# Nanobody substitutions against an HTH-like domain-containing protein from Neomegalonema perideroedes

Target: MDMDTIFRSIKRAIDAAPRNDYTAELHLQVIKYSDQFEAITAKDFCAGVDLAPSYGTEFAKMRKIAVRLRNAGLDPERI

Starting nanobody, numbered sequentially like the target: QVQLVESGGGSVQAGGSLRLSCAASGNTANINRMGWFRQGPGKEREGVASIFLSSGLTYYTDSVKGRFTISQDNAKNTIYLQMNSLKPEDTAMYFCAGLVAKDYYSPGNAYEWYWGRGTQVTVSS

This is the structural model for those sequences.
């Protein structure tokens, strides 16, 4: 899988969101692609998407939550 | 605030090998990603290979997969590009690039690319 294609998709989605939904969209995007992010660090994720380094905490939280959401039946394709 | 210096370019016959090096100096602590780009005669600059310095994740453009290997030596702030099975179409100016986190930033603009001067690779048939 081409990680740069995923990063650009995430950036576009976040940039298209209303400003008050920016963090919500980031959360949804990390959950959507979470199975692609097992090897990447939060630091490198932020650099890849072009996000302030402080968003690394949000990445780490959503990556953990995504497993439970998938086990509960979340379909990433519908995000 | 970051300087990138390439070395290892030169001329080689098709099927040969070269190893490029790129040493980073200056404020290197904020470099998150390094890589190699190339520009052939009459062509646009294209990405060749890159590495995320923290995780070690790598990327290669399709035309070099299996032939080129990017690696890092964090102690020396240096990356390498081992180029094997070289072809005439690999002839290009090869540039080192580094993605550096800014000391000061606006939302959505936290990083900046820095570029070396380039090193020429010429592959003759």
């Amino acid at each position: 899988m081409d990680m740069d294609t995923i990063f650009r998709s995430i950036k576009r989605a976040i940039d298209a969101a209303p400003r008050n939904d920016y963090t919500a969209e980031l959360h949804l995007q990390v959950i959507k692609y979470s199975d692609q992010f097992e090897a990447i660090t939060a630091k490198d994720f932020c650099a890849g998407v072009d996000l302030a380094p402080s968003y690394g905490t949000e990445f780490a939280k959503m990556r953990k939550i995504a497993v439970r959401l998938r086990n509960a039946g979340l379909d990433p394709e519908r995000i | 605030q970051v300087q990138l210096v390439e070395s290892g370019g030169g001329s080689v016959q098709a099927g040969g090998s070269l190893r490029l090096s790129c040493a980073a100096s200056g404020n290197t602590a904020n470099i998150n990603r390094m890589g190699w780009f190339r520009q052939g005669p009459g062509k646009e600059r294209e990405g060749v290979a890159s590495i995320f310095l923290s995780s070690g994740l790598t990327y290669y453009t399709d035309s070099v997969k299996g032939r080129f290997t990017i690696s890092q030596d964090n102690a020396k702030n240096t990356i390498y590009l081992q180029m094997n099975s070289l072809k005439p179409e690999d002839t290009a100016m090869y540039f080192c690039a580094g993605l550096v986190a800014k000391d000061y930033y606006s939302p959505g603009n936290a990083y900046e690319w820095y570029w070396g001067r380039g090193t020429q690779v010429t592959v003759s048939s």

All structures and binding outcomes here were predicted by computation, not measured.

## Ser54 to Arg

With Ser54 changed to Arg in CDR2, predicted affinity fell sharply. The serine had hydrogen-bonded to Thr41 in a target loop, whereas the mutant could not be placed reliably on the target. A long, charged side chain probably did not fit there. The starting design remained the baseline.

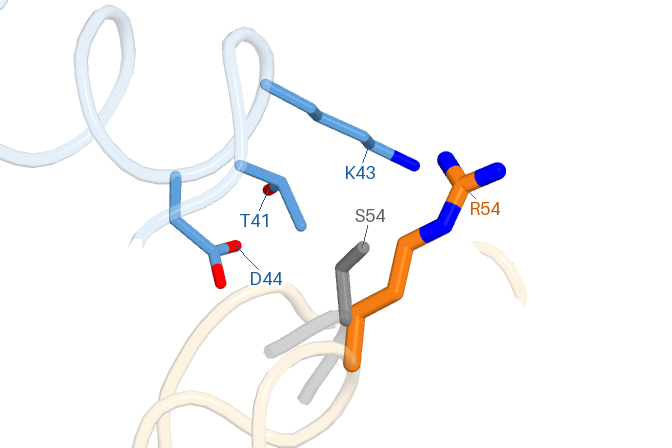
Ser54 to Arg near target Thr41, Lys43 and Asp44, with the old side chain gray, the new one orange and target residues blue. In every panel, a dashed line is a polar contact in that particular model; the text goes by what most predictions agree on, which may be fewer bonds.

## Asn32 to Ala

Asn32 to Ala in CDR1 was predicted to enhance affinity, and this mutant became the baseline. Asparagine had rested against the target's helical Ala47; alanine only grazed Ala47 and Lys43. Binder Ser54 gained contact with target Thr41 and Lys43, and binder Ala110 with target Leu51. Meanwhile, binder Ser55 lost its backbone hydrogen bond to target Asp44, and binder Leu57 left target Ile40. Removing a polar group that had no target hydrogen bond may have let the loops settle better.

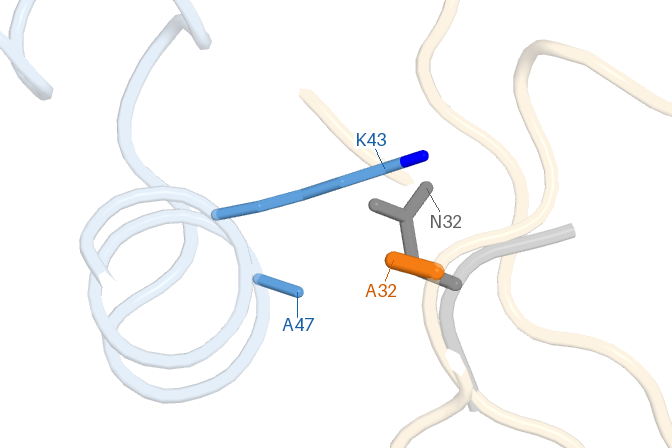
Asn32 to Ala beside target Lys43 and Ala47.

## Arg33 to Lys

As for Arg33 to Lys in CDR1, the modelled mutant bound more loosely and was dropped. Arginine had formed a salt bridge with the target's helical Asp4, which lysine hardly reached. Binder Ala110 and Tyr111 also lost backbone hydrogen bonds to target Asp50, and Ala110 left target Leu51. Charge alone seemed insufficient without arginine's reach and broad guanidinium group.

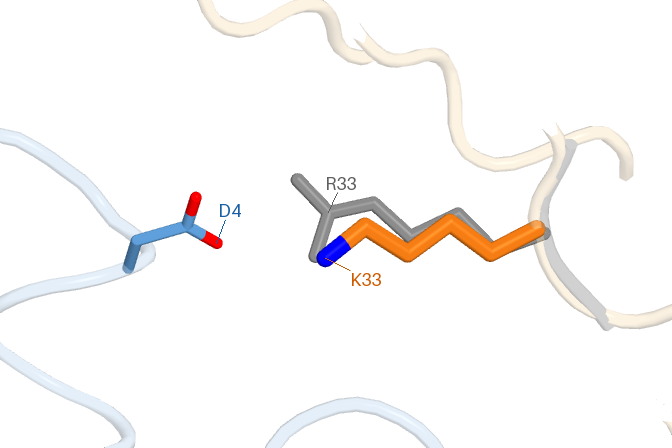
Arg33 to Lys opposite target Asp4.

## Pro107 to Val

Pro107 to Val in CDR3 left predicted binding about as it was. Proline had no consistent target contact, while valine met target Tyr55, and binder Gly108 gained a backbone-to-backbone hydrogen bond with target Asp50. These additions brought no evident benefit, and proline stayed.

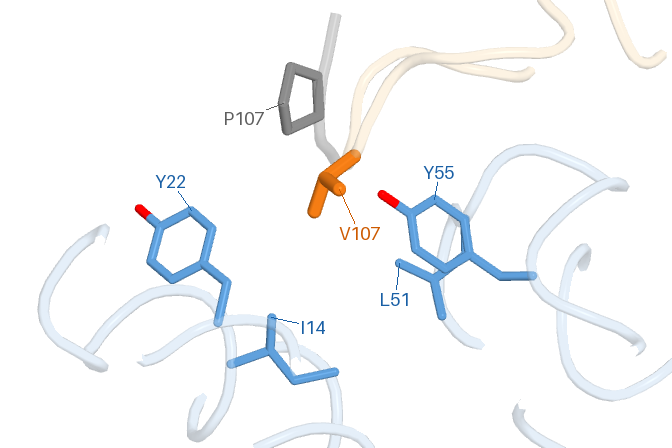
Pro107 to Val with target Ile14, Tyr22, Leu51 and Tyr55.

## Leu57 to Val

After Leu57 to Val in CDR2, expected affinity stayed roughly level. The shorter side chain traded the target's helical Met3 for loop residues Ala39 and Ile40, and binder Tyr111 lost a hydrogen bond to the backbone of target Leu51. One hydrophobic contact apparently stood in for another. Leucine was retained.

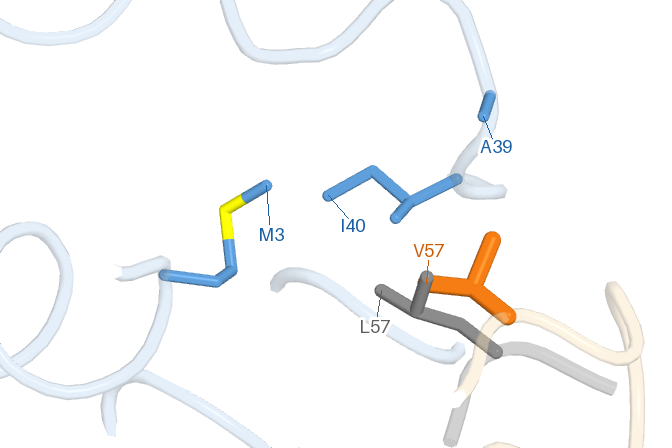
Leu57 to Val among target Met3, Ala39 and Ile40.

## Phe52 to Trp

Compared with the baseline, Phe52 to Trp in CDR2 was predicted to increase affinity, and it was carried forward. Phenylalanine had lain against target Phe7 and Asp44; tryptophan kept both and also covered Ala47 and Gly48. Those small helical residues probably left room for the broader ring, outweighing the loss of binder Tyr111's hydrogen bond to the backbone of target Leu51.

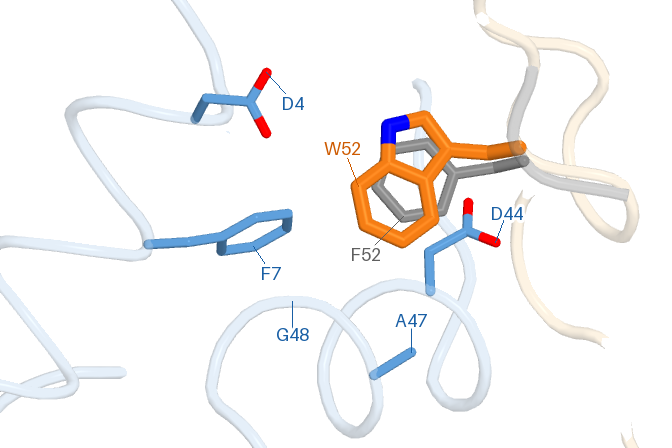
Phe52 to Trp with target Asp4, Phe7, Asp44, Ala47 and Gly48.

## Ser55 to Thr and Ala110 to Lys

Combining Ser55 to Thr in CDR2 with Ala110 to Lys in CDR3 gave much looser modelled binding, so neither was kept. Threonine preserved serine's contact with target Ile40 and hydrogen bond to Asp44, and added Thr41. Lysine preserved alanine's backbone bond to target Asp50 and contact with Leu51, while also lying against Asp50 and Ala52.

Binder Ser54 gained a hydrogen bond to target Asp44 but lost its packing against Thr41 and Lys43. Binder Asn109 moved against target Asp50, and binder Tyr105 left target Ala52. These shifts did not clearly explain so large a drop, and neither substitution could be blamed individually.

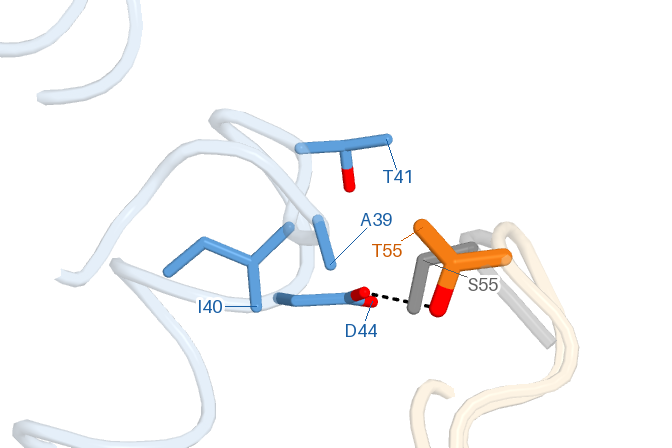
Ser55 to Thr near target Ala39, Ile40, Thr41 and Asp44.

## Ser54 to Thr

The predicted effect of Ser54 to Thr was to weaken binding severely, so serine stayed. Threonine still touched target Thr41, but lost both the hydrogen bond to it and the contact with Lys43. Its extra methyl may have prevented the hydroxyl from lining up in a tight space.

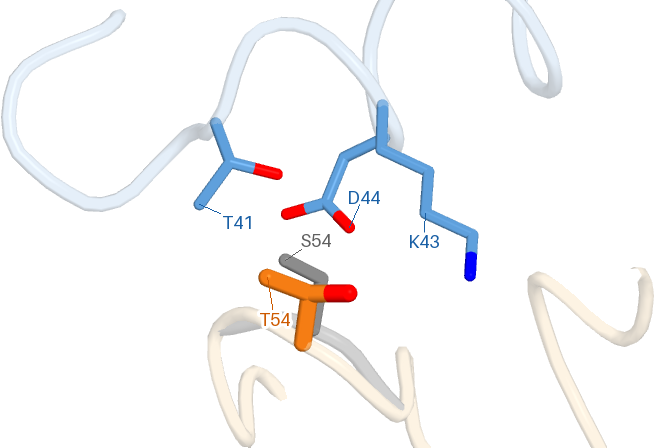
Ser54 to Thr beside target Thr41, Lys43 and Asp44.

## Leu57 to Gly and Tyr105 to Trp

With Leu57 to Gly in CDR2 and Tyr105 to Trp in CDR3, computed affinity decreased, and the pair was discarded. Glycine gave up leucine's contact with target Met3 and, unlike the earlier valine, found no replacement. Tryptophan kept tyrosine's contact with target Ala52 but exchanged Pro53 for Tyr55. Either the lost hydrophobic side chain or the repositioned ring could have been responsible.

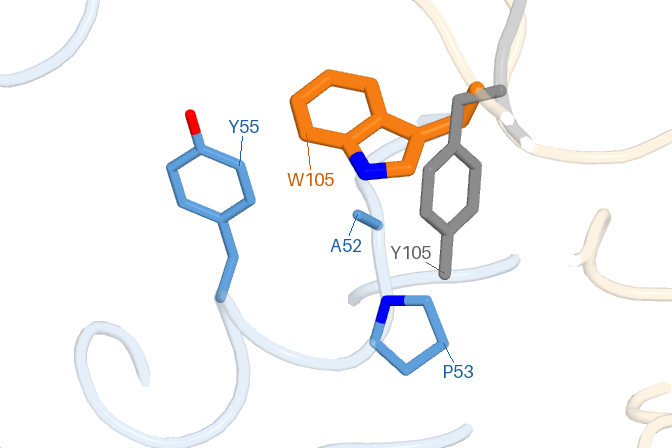
Tyr105 to Trp with target Ala52, Pro53 and Tyr55.

## Ala29 to Leu

Ala29 to Leu in CDR1 was predicted to roughly preserve affinity and was not adopted. Both residues hydrogen-bonded to target Lys43 through their backbone, so the larger side chain presumably had little to contribute.

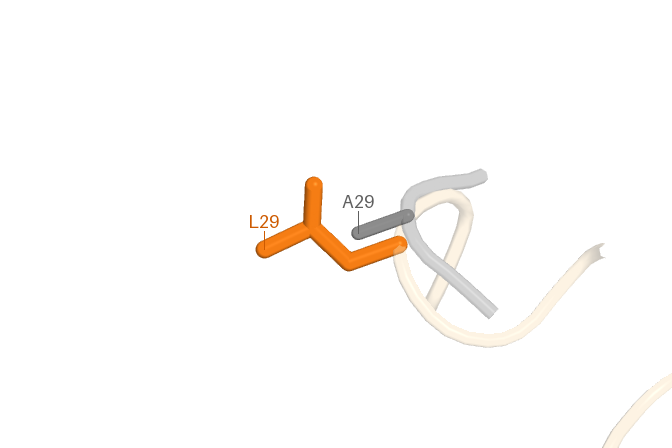
Ala29 to Leu, with no target residue near enough to draw.

## Tyr111 to Trp

For Tyr111 to Trp in CDR3, the model bound about as well as the baseline, and tyrosine stayed. Tryptophan retained tyrosine's contacts with target Cys46, Ala47 and Asp50, including the backbone bond to Asp50. It also reached target Lys43 and Pro53 and hydrogen-bonded to the backbones of Cys46 and Leu51. Target Lys43 gained a backbone bond from binder Ile31 and contact with binder Ala32, but lost binder Ser54. Why this richer network brought no gain was unclear.

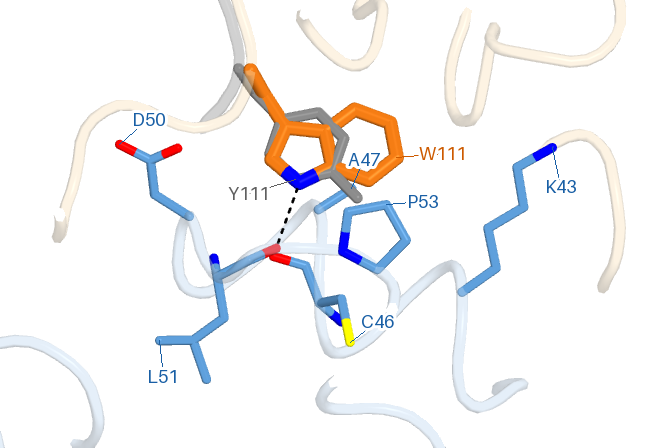
Tyr111 to Trp amid target Lys43, Cys46, Ala47, Asp50, Leu51 and Pro53.

## Ser54 to Tyr

Ser54 to Tyr greatly weakened predicted binding and was set aside. The ring touched target Thr41 and Lys43 as serine had, but made no hydrogen bond to Thr41. Together with arginine and threonine, this suggested that the site needed a very small, precisely placed hydroxyl side chain.

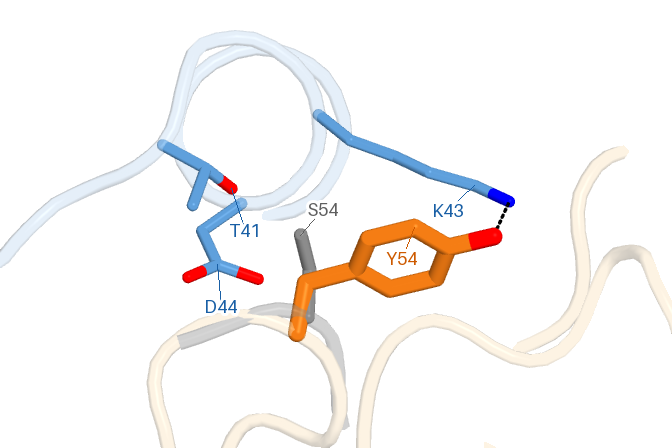
Ser54 to Tyr against target Thr41, Lys43 and Asp44.

## Ala101 to Leu and Ala110 to Val

With Ala101 to Leu and Ala110 to Val, both in CDR3, expected affinity rose, giving a new baseline. Leucine settled against target Pro53, which alanine had only brushed, while binder Tyr105 lost that contact. Valine kept the backbone bond to target Asp50 and the contact with Leu51, and added packing against Asp50. Modest hydrophobic enlargements plausibly filled space along this loop and the adjoining helix, though the share of each was unknown.

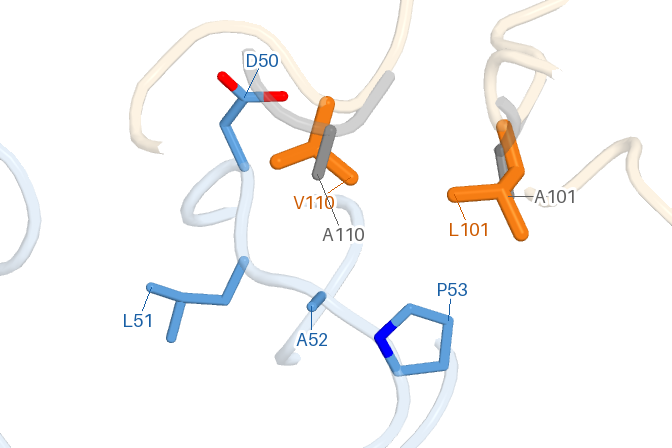
Ala101 to Leu and Ala110 to Val along target Asp50, Leu51, Ala52 and Pro53.

## Ser55 to Asp

Ser55 to Asp was predicted to reduce affinity drastically, and the baseline stood. Serine had touched target Ile40 and hydrogen-bonded to Asp44, but the mutant yielded no trustworthy binding arrangement. Replacing a hydrogen-bond donor with a carboxylate beside that acidic residue probably caused repulsion.

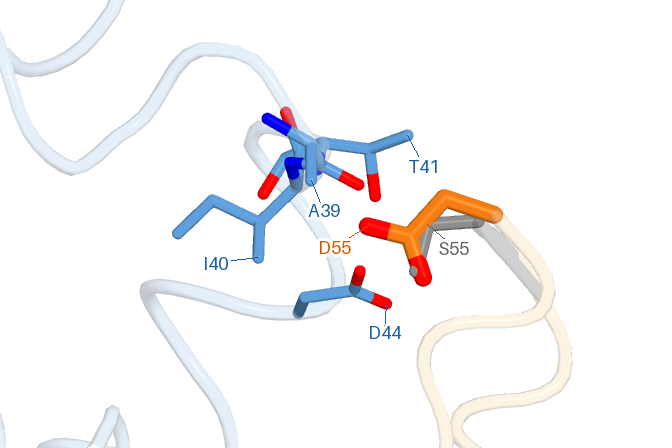
Ser55 to Asp, overlaid on the earlier design's pose, near target Ala39, Ile40, Thr41 and Asp44.

## Ile31 to Tyr and Asn109 to Arg

Carrying Ile31 to Tyr in CDR1 and Asn109 to Arg in CDR3, the modelled mutant bound much like the baseline, and neither was kept. Isoleucine had no lasting target contact, and tyrosine merely skimmed target Lys43. Arginine lay against target Asp50 without forming a salt bridge, and lost asparagine's backbone bond to it. Binder Tyr105 and Tyr111 lost contact with target Ala52 and Asp50, respectively. Gains and losses may have cancelled.

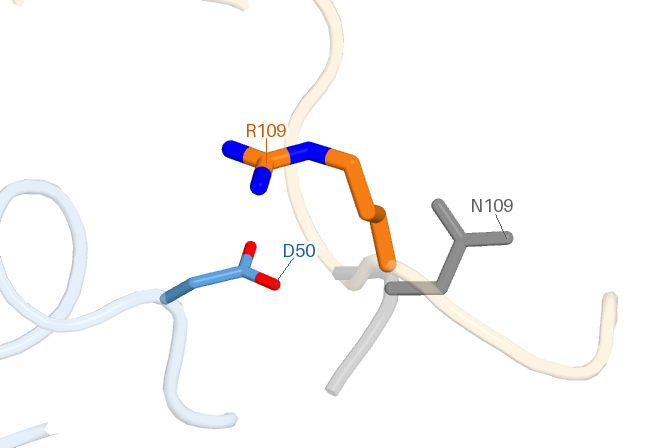
Asn109 to Arg beside target Asp50.

## Ser55 to Gly

Ser55 to Gly left computed binding essentially unchanged, so serine remained. Glycine lost the contact with target Ile40 but hydrogen-bonded to Asp44 through its backbone, while binder Leu57 picked up target Ala39. The hydroxyl therefore seemed dispensable when the backbone could take over.

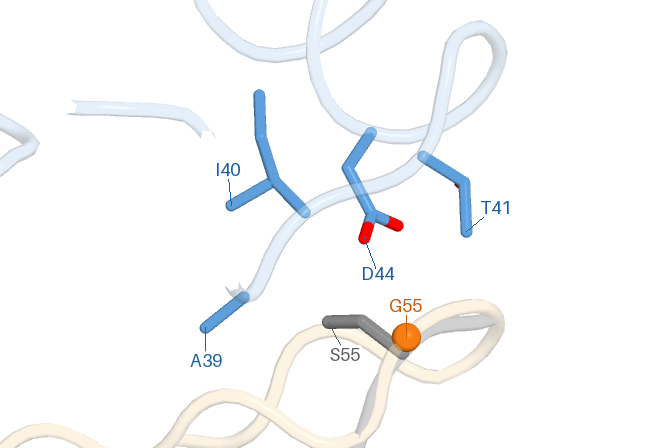
Ser55 to Gly near target Ala39, Ile40, Thr41 and Asp44.

## The resulting design and what the target wants

The best design carried Asn32 to Ala, Phe52 to Trp, Ala101 to Leu and Ala110 to Val. Its predicted binding was far better than the start's, with a confidently modelled interface.

Final sequence: QVQLVESGGGSVQAGGSLRLSCAASGNTANIARMGWFRQGPGKEREGVASIWLSSGLTYYTDSVKGRFTISQDNAKNTIYLQMNSLKPEDTAMYFCAGLVLKDYYSPGNVYEWYWGRGTQVTVSS

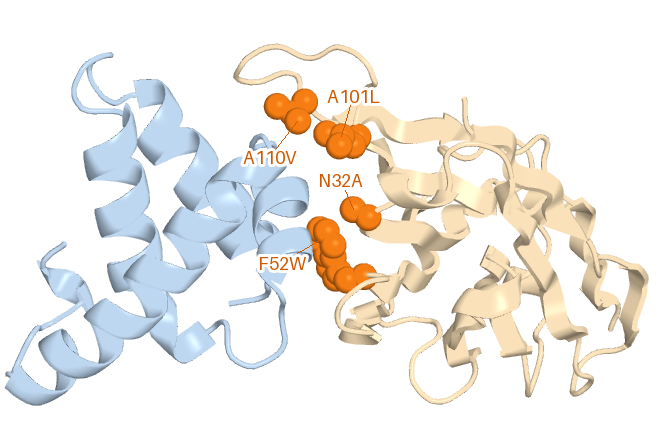
The final complex, with the target pale blue, the binder pale orange and side chains that differ from the start as orange spheres.

In CDR1, the predictions favored a small residue at binder position 32 and arginine at 33, bridging to target Asp4. In CDR2, they favored tryptophan at 52 across target Phe7, Asp44, Ala47 and Gly48, serine at 54 bonding to target Thr41, and serine or glycine at 55 bonding to target Asp44. Leucine or valine served at 57.

In CDR3, they favored the pairing of binder Leu101 and Val110 against target Pro53, Asp50 and Leu51. Tyrosine or tryptophan suited position 111, over target Cys46 and Ala47. Binder Leu99 and Tyr105 rested against target Ala47 and Ala52, respectively, and the backbone of binder residues 109 to 111 hydrogen-bonded to target Asp50.

The predictions argued against enlarging binder position 54, putting an acid at 55 or swapping Arg33 for lysine. Thr55 with Lys110 and Gly57 with Trp105 were disfavored as pairs. Extra contacts alone did not reliably improve predicted affinity.